Designing an antibody Fv against a Burkholderiaceae N-acetyltransferase domain

The starting design is an antibody Fv that lies across strands and a neighbouring helix of its target, an N-acetyltransferase domain-containing protein from Burkholderiaceae. Nothing here has been assayed: every structure and every effect on binding is a model's prediction.

Target sequence: MRVLVFKDRCDRVIQIELDVDCTRAVAYHHGEPVGELGIEIDASGADGSASLANLFVEPAYRRSGIAHTMLTYASREIGHSINVDRPSSHGSPEFESLCRCLAVEGAVIFN

Starting design: VH: QVQLTESGPGLVAPSQSLSITCTVSGFSLSEYPVHWVRQPPGKGLEWLVVILYDGEQEYNSALKSRLSISKDNSKSQVFLKMNSLQTDDTAMYYCARSSFMAYWGQGTTLTVSS VL: DIELTQSPATLSVTPGDSVSLSCRASQSISGLLHWYQQKSHESPRLLIKYASRLESGIPSRFSGSGSGTDFTLSINSVETEDFGMYFCQQAYEYPYTFGGGTKLEIK

Binder residues carry H: for the heavy chain or L: for the light chain, and target residues have no prefix. Numbering runs sequentially along each chain. The heavy chain covers the target's H29 to P33, while the light chain meets R24, E36, F56, P59 and R62. Both form hydrogen bonds with E58. Each design is compared with its parent, the best design so far.

Is the design with H:Y32S and L:L32Y predicted to bind more strongly? No, it appears to bind far more weakly, and both replacements are dropped. In the parent, H:Y32 in CDR-H1 hydrogen-bonds to the backbone of H30 and rests against G31 and E32, while L:L32 in CDR-L1 lies against F56. The new design cannot be placed reliably, so its contacts offer no explanation.

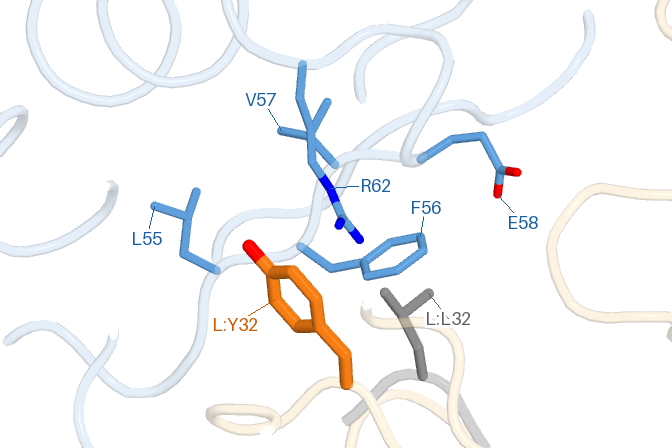
L:L32Y near target F56, E58 and R62, with the old side chain gray, the new one orange and target residues blue. In every panel, a dashed line is a polar contact in that particular model; the description keeps to bonds found in a majority of the models.

After H:Y32H alone, does predicted binding go down? No, it goes up, and this design becomes the parent. Histidine gives up the tyrosine's bond to the H30 backbone and hydrogen-bonds to E32, still resting against it. H:E31 now bonds to H30 and L:Y50 to the P33 backbone, while H:P33 leaves E32 and L:Y96 loses its bond to E58. The shorter ring may let both chains settle more comfortably.

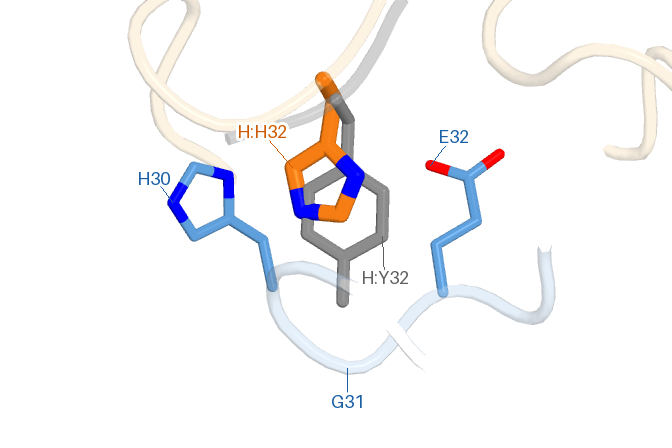
H:Y32H beside target H30, G31 and E32.

Gain, loss or no change from L:L32N? No real change is predicted, so leucine stays. Asparagine is polar but similar in size, and it also lies against F56, suggesting that this spot need not be hydrophobic. Elsewhere, H:E31 and L:Y50 lose their hydrogen bonds, perhaps offset by L:Y96 regaining E58.

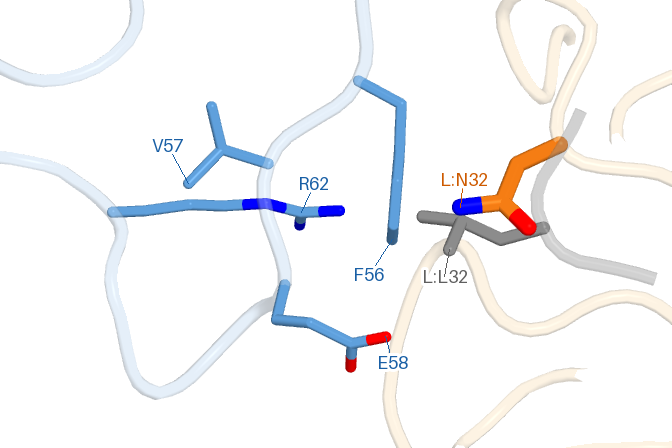
L:L32N with target F56, V57, E58 and R62.

Should L:Y92N go into affinity maturation? It is optional, since predicted binding seems unaffected, and the parent stands. This CDR-L3 position keeps its backbone hydrogen bond to R62. The tyrosine ring's contact with that arginine gives way to a side-chain hydrogen bond, apparently an even trade.

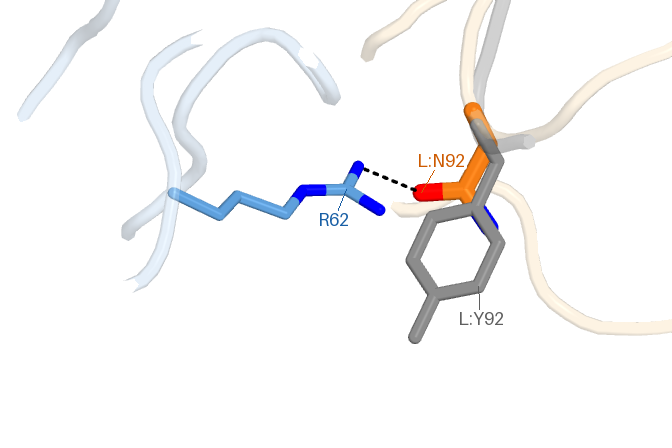
L:Y92N beside target R62.

Does L:G31N favour binding or disfavour it? It strongly disfavours it in the model and is dropped. Glycine in CDR-L1 only grazes F56, and asparagine only grazes N54 and L55. H:E31 and L:Y50 lose hydrogen bonds, and L:K49 comes near the like-charged R24. Those same bonds vanished harmlessly with L:L32N, so the contacts do not fully explain the loss.

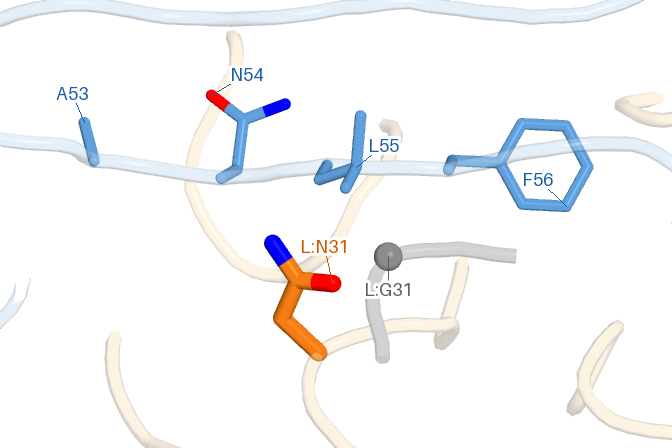
L:G31N near target N54, L55 and F56.

Is the design with L:L32F, L:Y50K and L:R53W expected to bind more strongly? No, far more weakly, and none is kept. No dependable pose emerges. In the parent, L:Y50 in CDR-L2 lies against P33, F56 and E58, hydrogen-bonding to E58 and the P33 backbone, while L:R53 forms a salt bridge with E36. Removing that ring and that charge could be costly, as could enlarging L:L32.

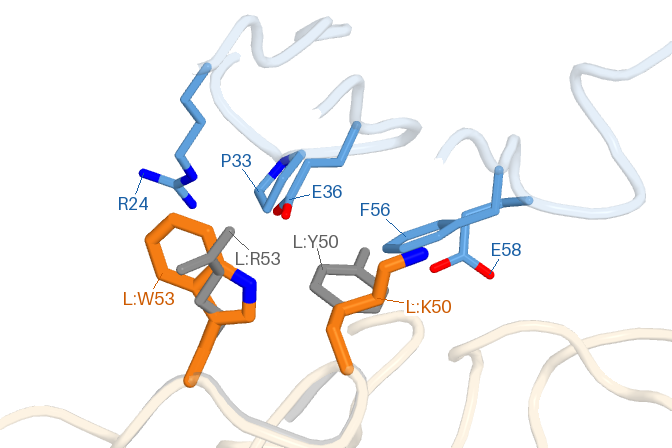
L:Y50K and L:R53W laid onto the parent's pose, with target R24, P33, E36, F56 and E58.

With L:S30T, L:G31R and L:Y92N together, does predicted binding fall? No, it rises, making this the new parent. L:T30, like the serine, only skims L55 and F56, and L:N92 again hydrogen-bonds to R62. L:R31 is long enough to lie against N54 and F56, which glycine could not do. That makes arginine a plausible contributor, though it is not tested alone.

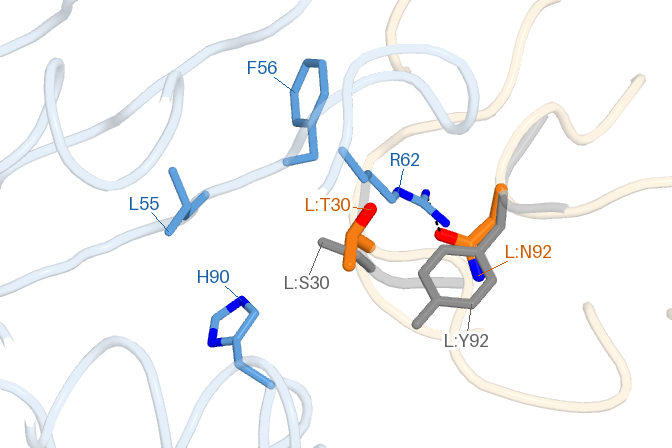
L:Y92N and L:S30T with target L55, F56 and R62.

Gain, loss or no change from H:F100R? A predicted loss, so phenylalanine stays. Its ring in CDR-H3 rests against P33, and arginine trades that contact for a salt bridge with E32. Aromatic rings pair well with proline, and a charge pair that must compete with water may not make up the difference.

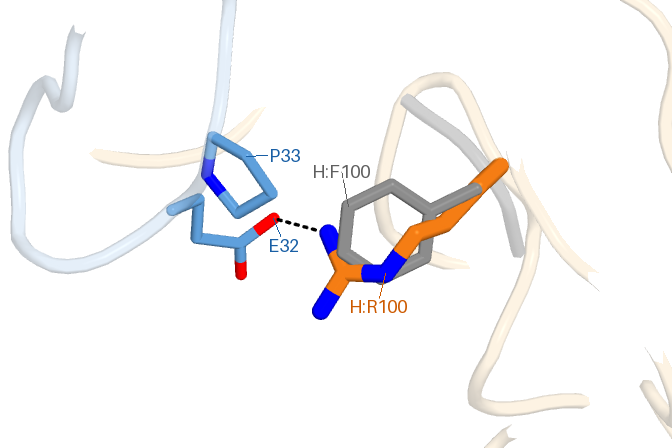
H:F100R beside target E32 and P33.

Should H:S30F and L:R31F go forward? No, together they seem to undermine predicted binding badly. H:F30 in CDR-H1 only brushes the target's H30, as serine does, and L:F31 meets N54 and F56, as arginine does. These unchanged contacts do not explain the loss, but they suggest that merely covering N54 and F56 is not enough.

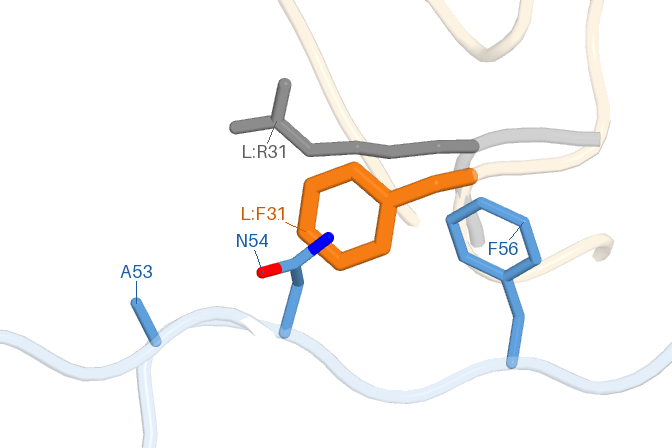
L:R31F near target A53, N54 and F56.

Do L:L32W, L:N92H and L:Y96H favour binding or disfavour it? They are predicted to disfavour it heavily and are discarded. The model finds no trustworthy pose. In the parent, L:L32 meets F56, L:N92 bonds to R62, and L:Y96 in CDR-L3 lightly touches E58 and P59. Tryptophan may be too bulky beside F56, but its effect cannot be separated from the others.

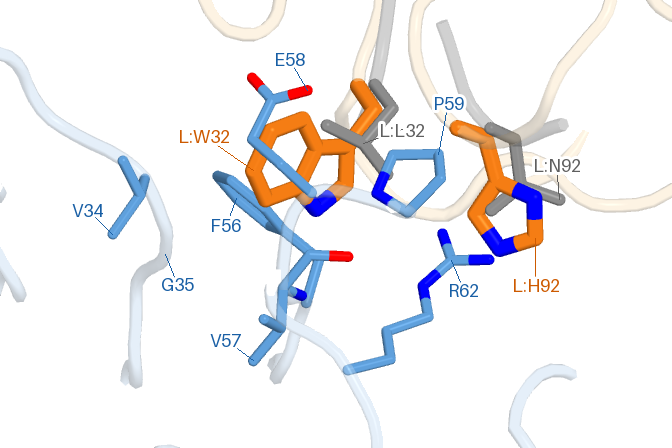
L:L32W and L:N92H laid onto the parent's pose, with target F56, E58, P59 and R62.

Is the design with L:R31N and L:L32Y predicted to bind more strongly? No, it appears much weaker, and the parent remains. Asparagine gives up arginine's hold on N54 and F56, only grazing N54 and L55, while tyrosine extends from F56 to R62. The Fv shifts, with L:Y50 losing P33 and H:E31 losing its bond to H30. Asparagine at this position has already fared badly alone, so the tyrosine need not be the cause.

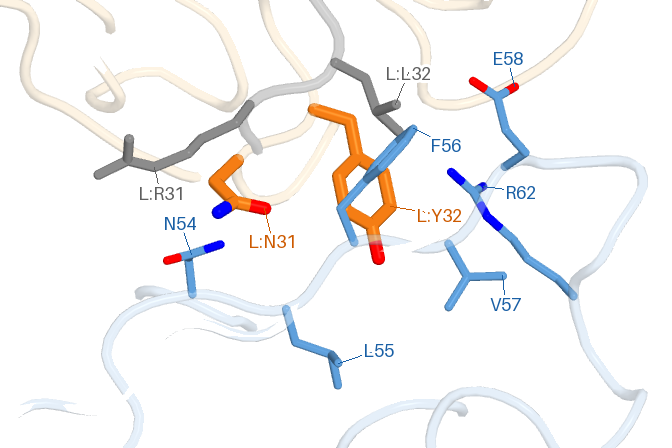
L:L32Y and L:R31N with target N54, L55, F56 and R62.

After H:E31Y and L:R53K, does predicted binding go down? Yes, sharply, and neither is kept. H:Y31 still rests against H30 but lacks the glutamate's backbone hydrogen bond. Lysine keeps the salt bridge with E36, yet loses arginine's close contact with R24 while remaining near its positive charge. L:Y50 and L:N92 also lose some grip on P33 and R62. Preserving the charge alone seems insufficient in this pairing.

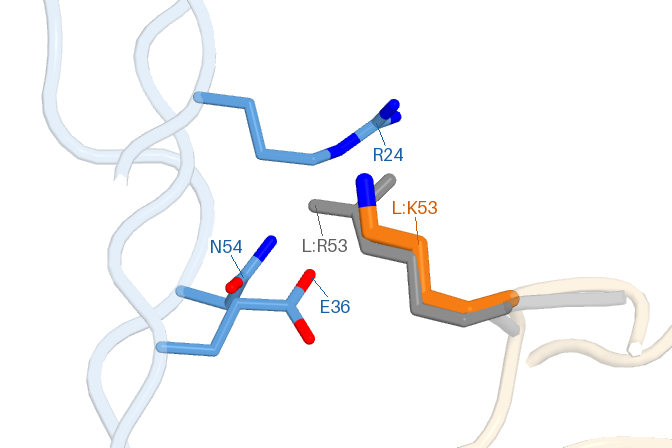
L:R53K with target R24, E36 and N54, the parent laid onto the new pose.

Gain, loss or no change from H:H32F? Essentially no predicted change, so histidine stays. Phenylalanine rests against E32 without hydrogen-bonding to it. Histidine's advantage over tyrosine therefore probably owes more to fit than to that bond, since both it and phenylalanine lack tyrosine's projecting hydroxyl.

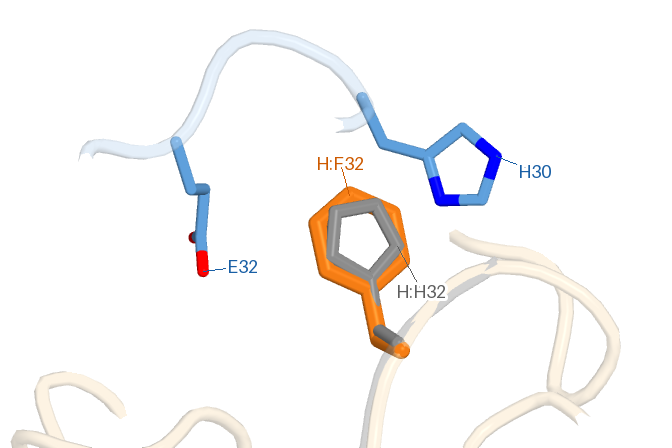
H:H32F beside target H30 and E32.

Should L:K49I, L:N92T and L:Y96H be carried forward? No, they seem to weaken predicted binding. The framework residue L:K49 has no lasting target contact, and isoleucine only brushes P33. Threonine preserves the bonds to R62, while L:H96 skims P59 and no longer reaches E58. The unchanged L:R53 loses its contact with R24 and its salt bridge with E36, a possible indirect cause.

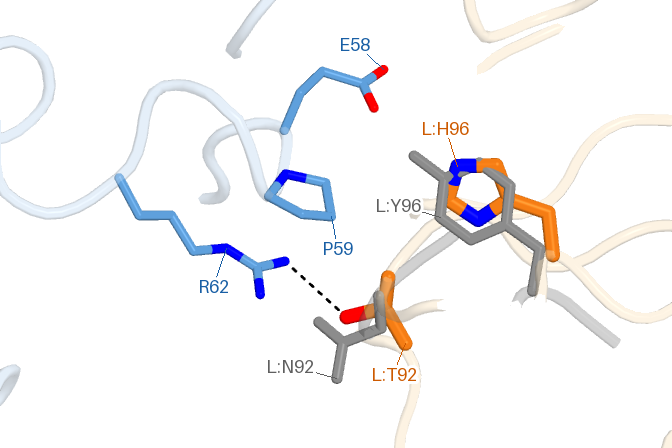
L:N92T and L:Y96H with target E58, P59 and R62.

Do H:L52E and L:Y96F favour binding or disfavour it? They favour it in the model, and this design becomes the parent. In CDR-H2, glutamate only grazes A60, as leucine does. L:F96 keeps a light touch on P59 but, lacking the hydroxyl, no longer reaches E58. These faint contacts do not explain the gain, and neither replacement can be credited alone.

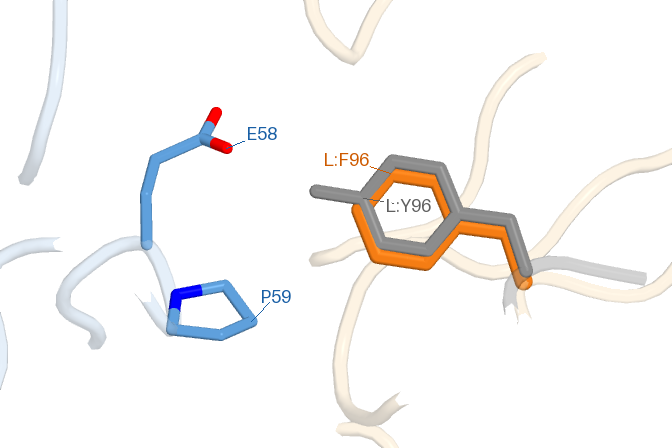
L:Y96F near target E58 and P59.

Is the design with H:F100D and L:R53I predicted to bind more strongly? No, far more weakly, so both are dropped. Aspartate loses the ring's contact with P33 and puts a negative charge near E32. Isoleucine cannot form the salt bridge with E36 and scarcely reaches either it or R24. Either change could plausibly hurt.

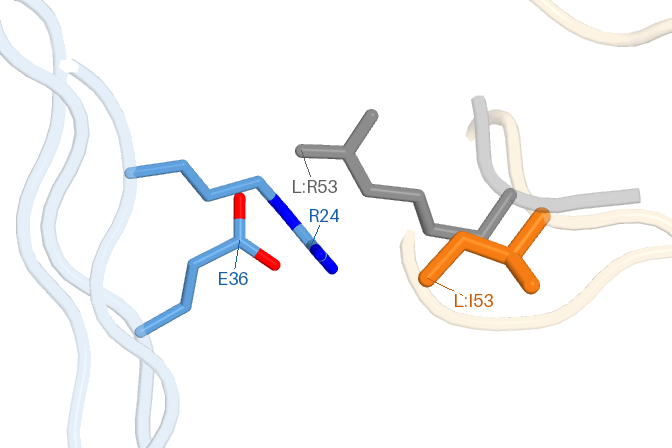
L:R53I with target R24 and E36.

The best design overall carries H:Y32H, H:L52E, L:S30T, L:G31R, L:Y92N and L:Y96F. It is predicted to bind far better than the starting design, with a confidently modelled interface.

Final design: VH: QVQLTESGPGLVAPSQSLSITCTVSGFSLSEHPVHWVRQPPGKGLEWLVVIEYDGEQEYNSALKSRLSISKDNSKSQVFLKMNSLQTDDTAMYYCARSSFMAYWGQGTTLTVSS VL: DIELTQSPATLSVTPGDSVSLSCRASQSITRLLHWYQQKSHESPRLLIKYASRLESGIPSRFSGSGSGTDFTLSINSVETEDFGMYFCQQANEYPFTFGGGTKLEIK

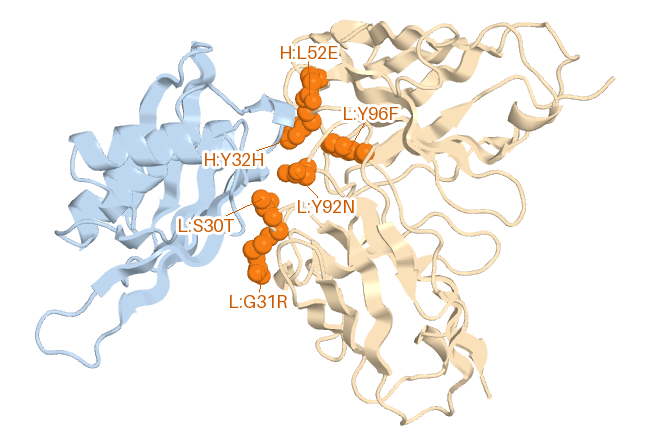
The final complex, with the target pale blue, the binder pale orange and side chains that differ from the start as orange spheres.

Around the target's E32 and P33, the predictions favour histidine or phenylalanine at H:32 and the ring of H:F100. In the final model E32 is also held by a salt bridge from H:R97 and a hydrogen bond from H:S98. Beside F56, they favour a modest side chain such as leucine or asparagine at L:32 and, with less certainty, arginine at L:31. They also support keeping L:Y50 across P33, F56 and E58, and L:R53 paired with E36, although these are only replaced in combinations. R62 accepts either tyrosine or asparagine at L:92, with the backbone bond intact. H:E52 and L:F96 are favoured as a pair.

The predictions argue against asparagine at L:31 and against trading H:F100 for a charged residue. Every design with an aromatic ring at L:32 also fares far worse, though always alongside other replacements.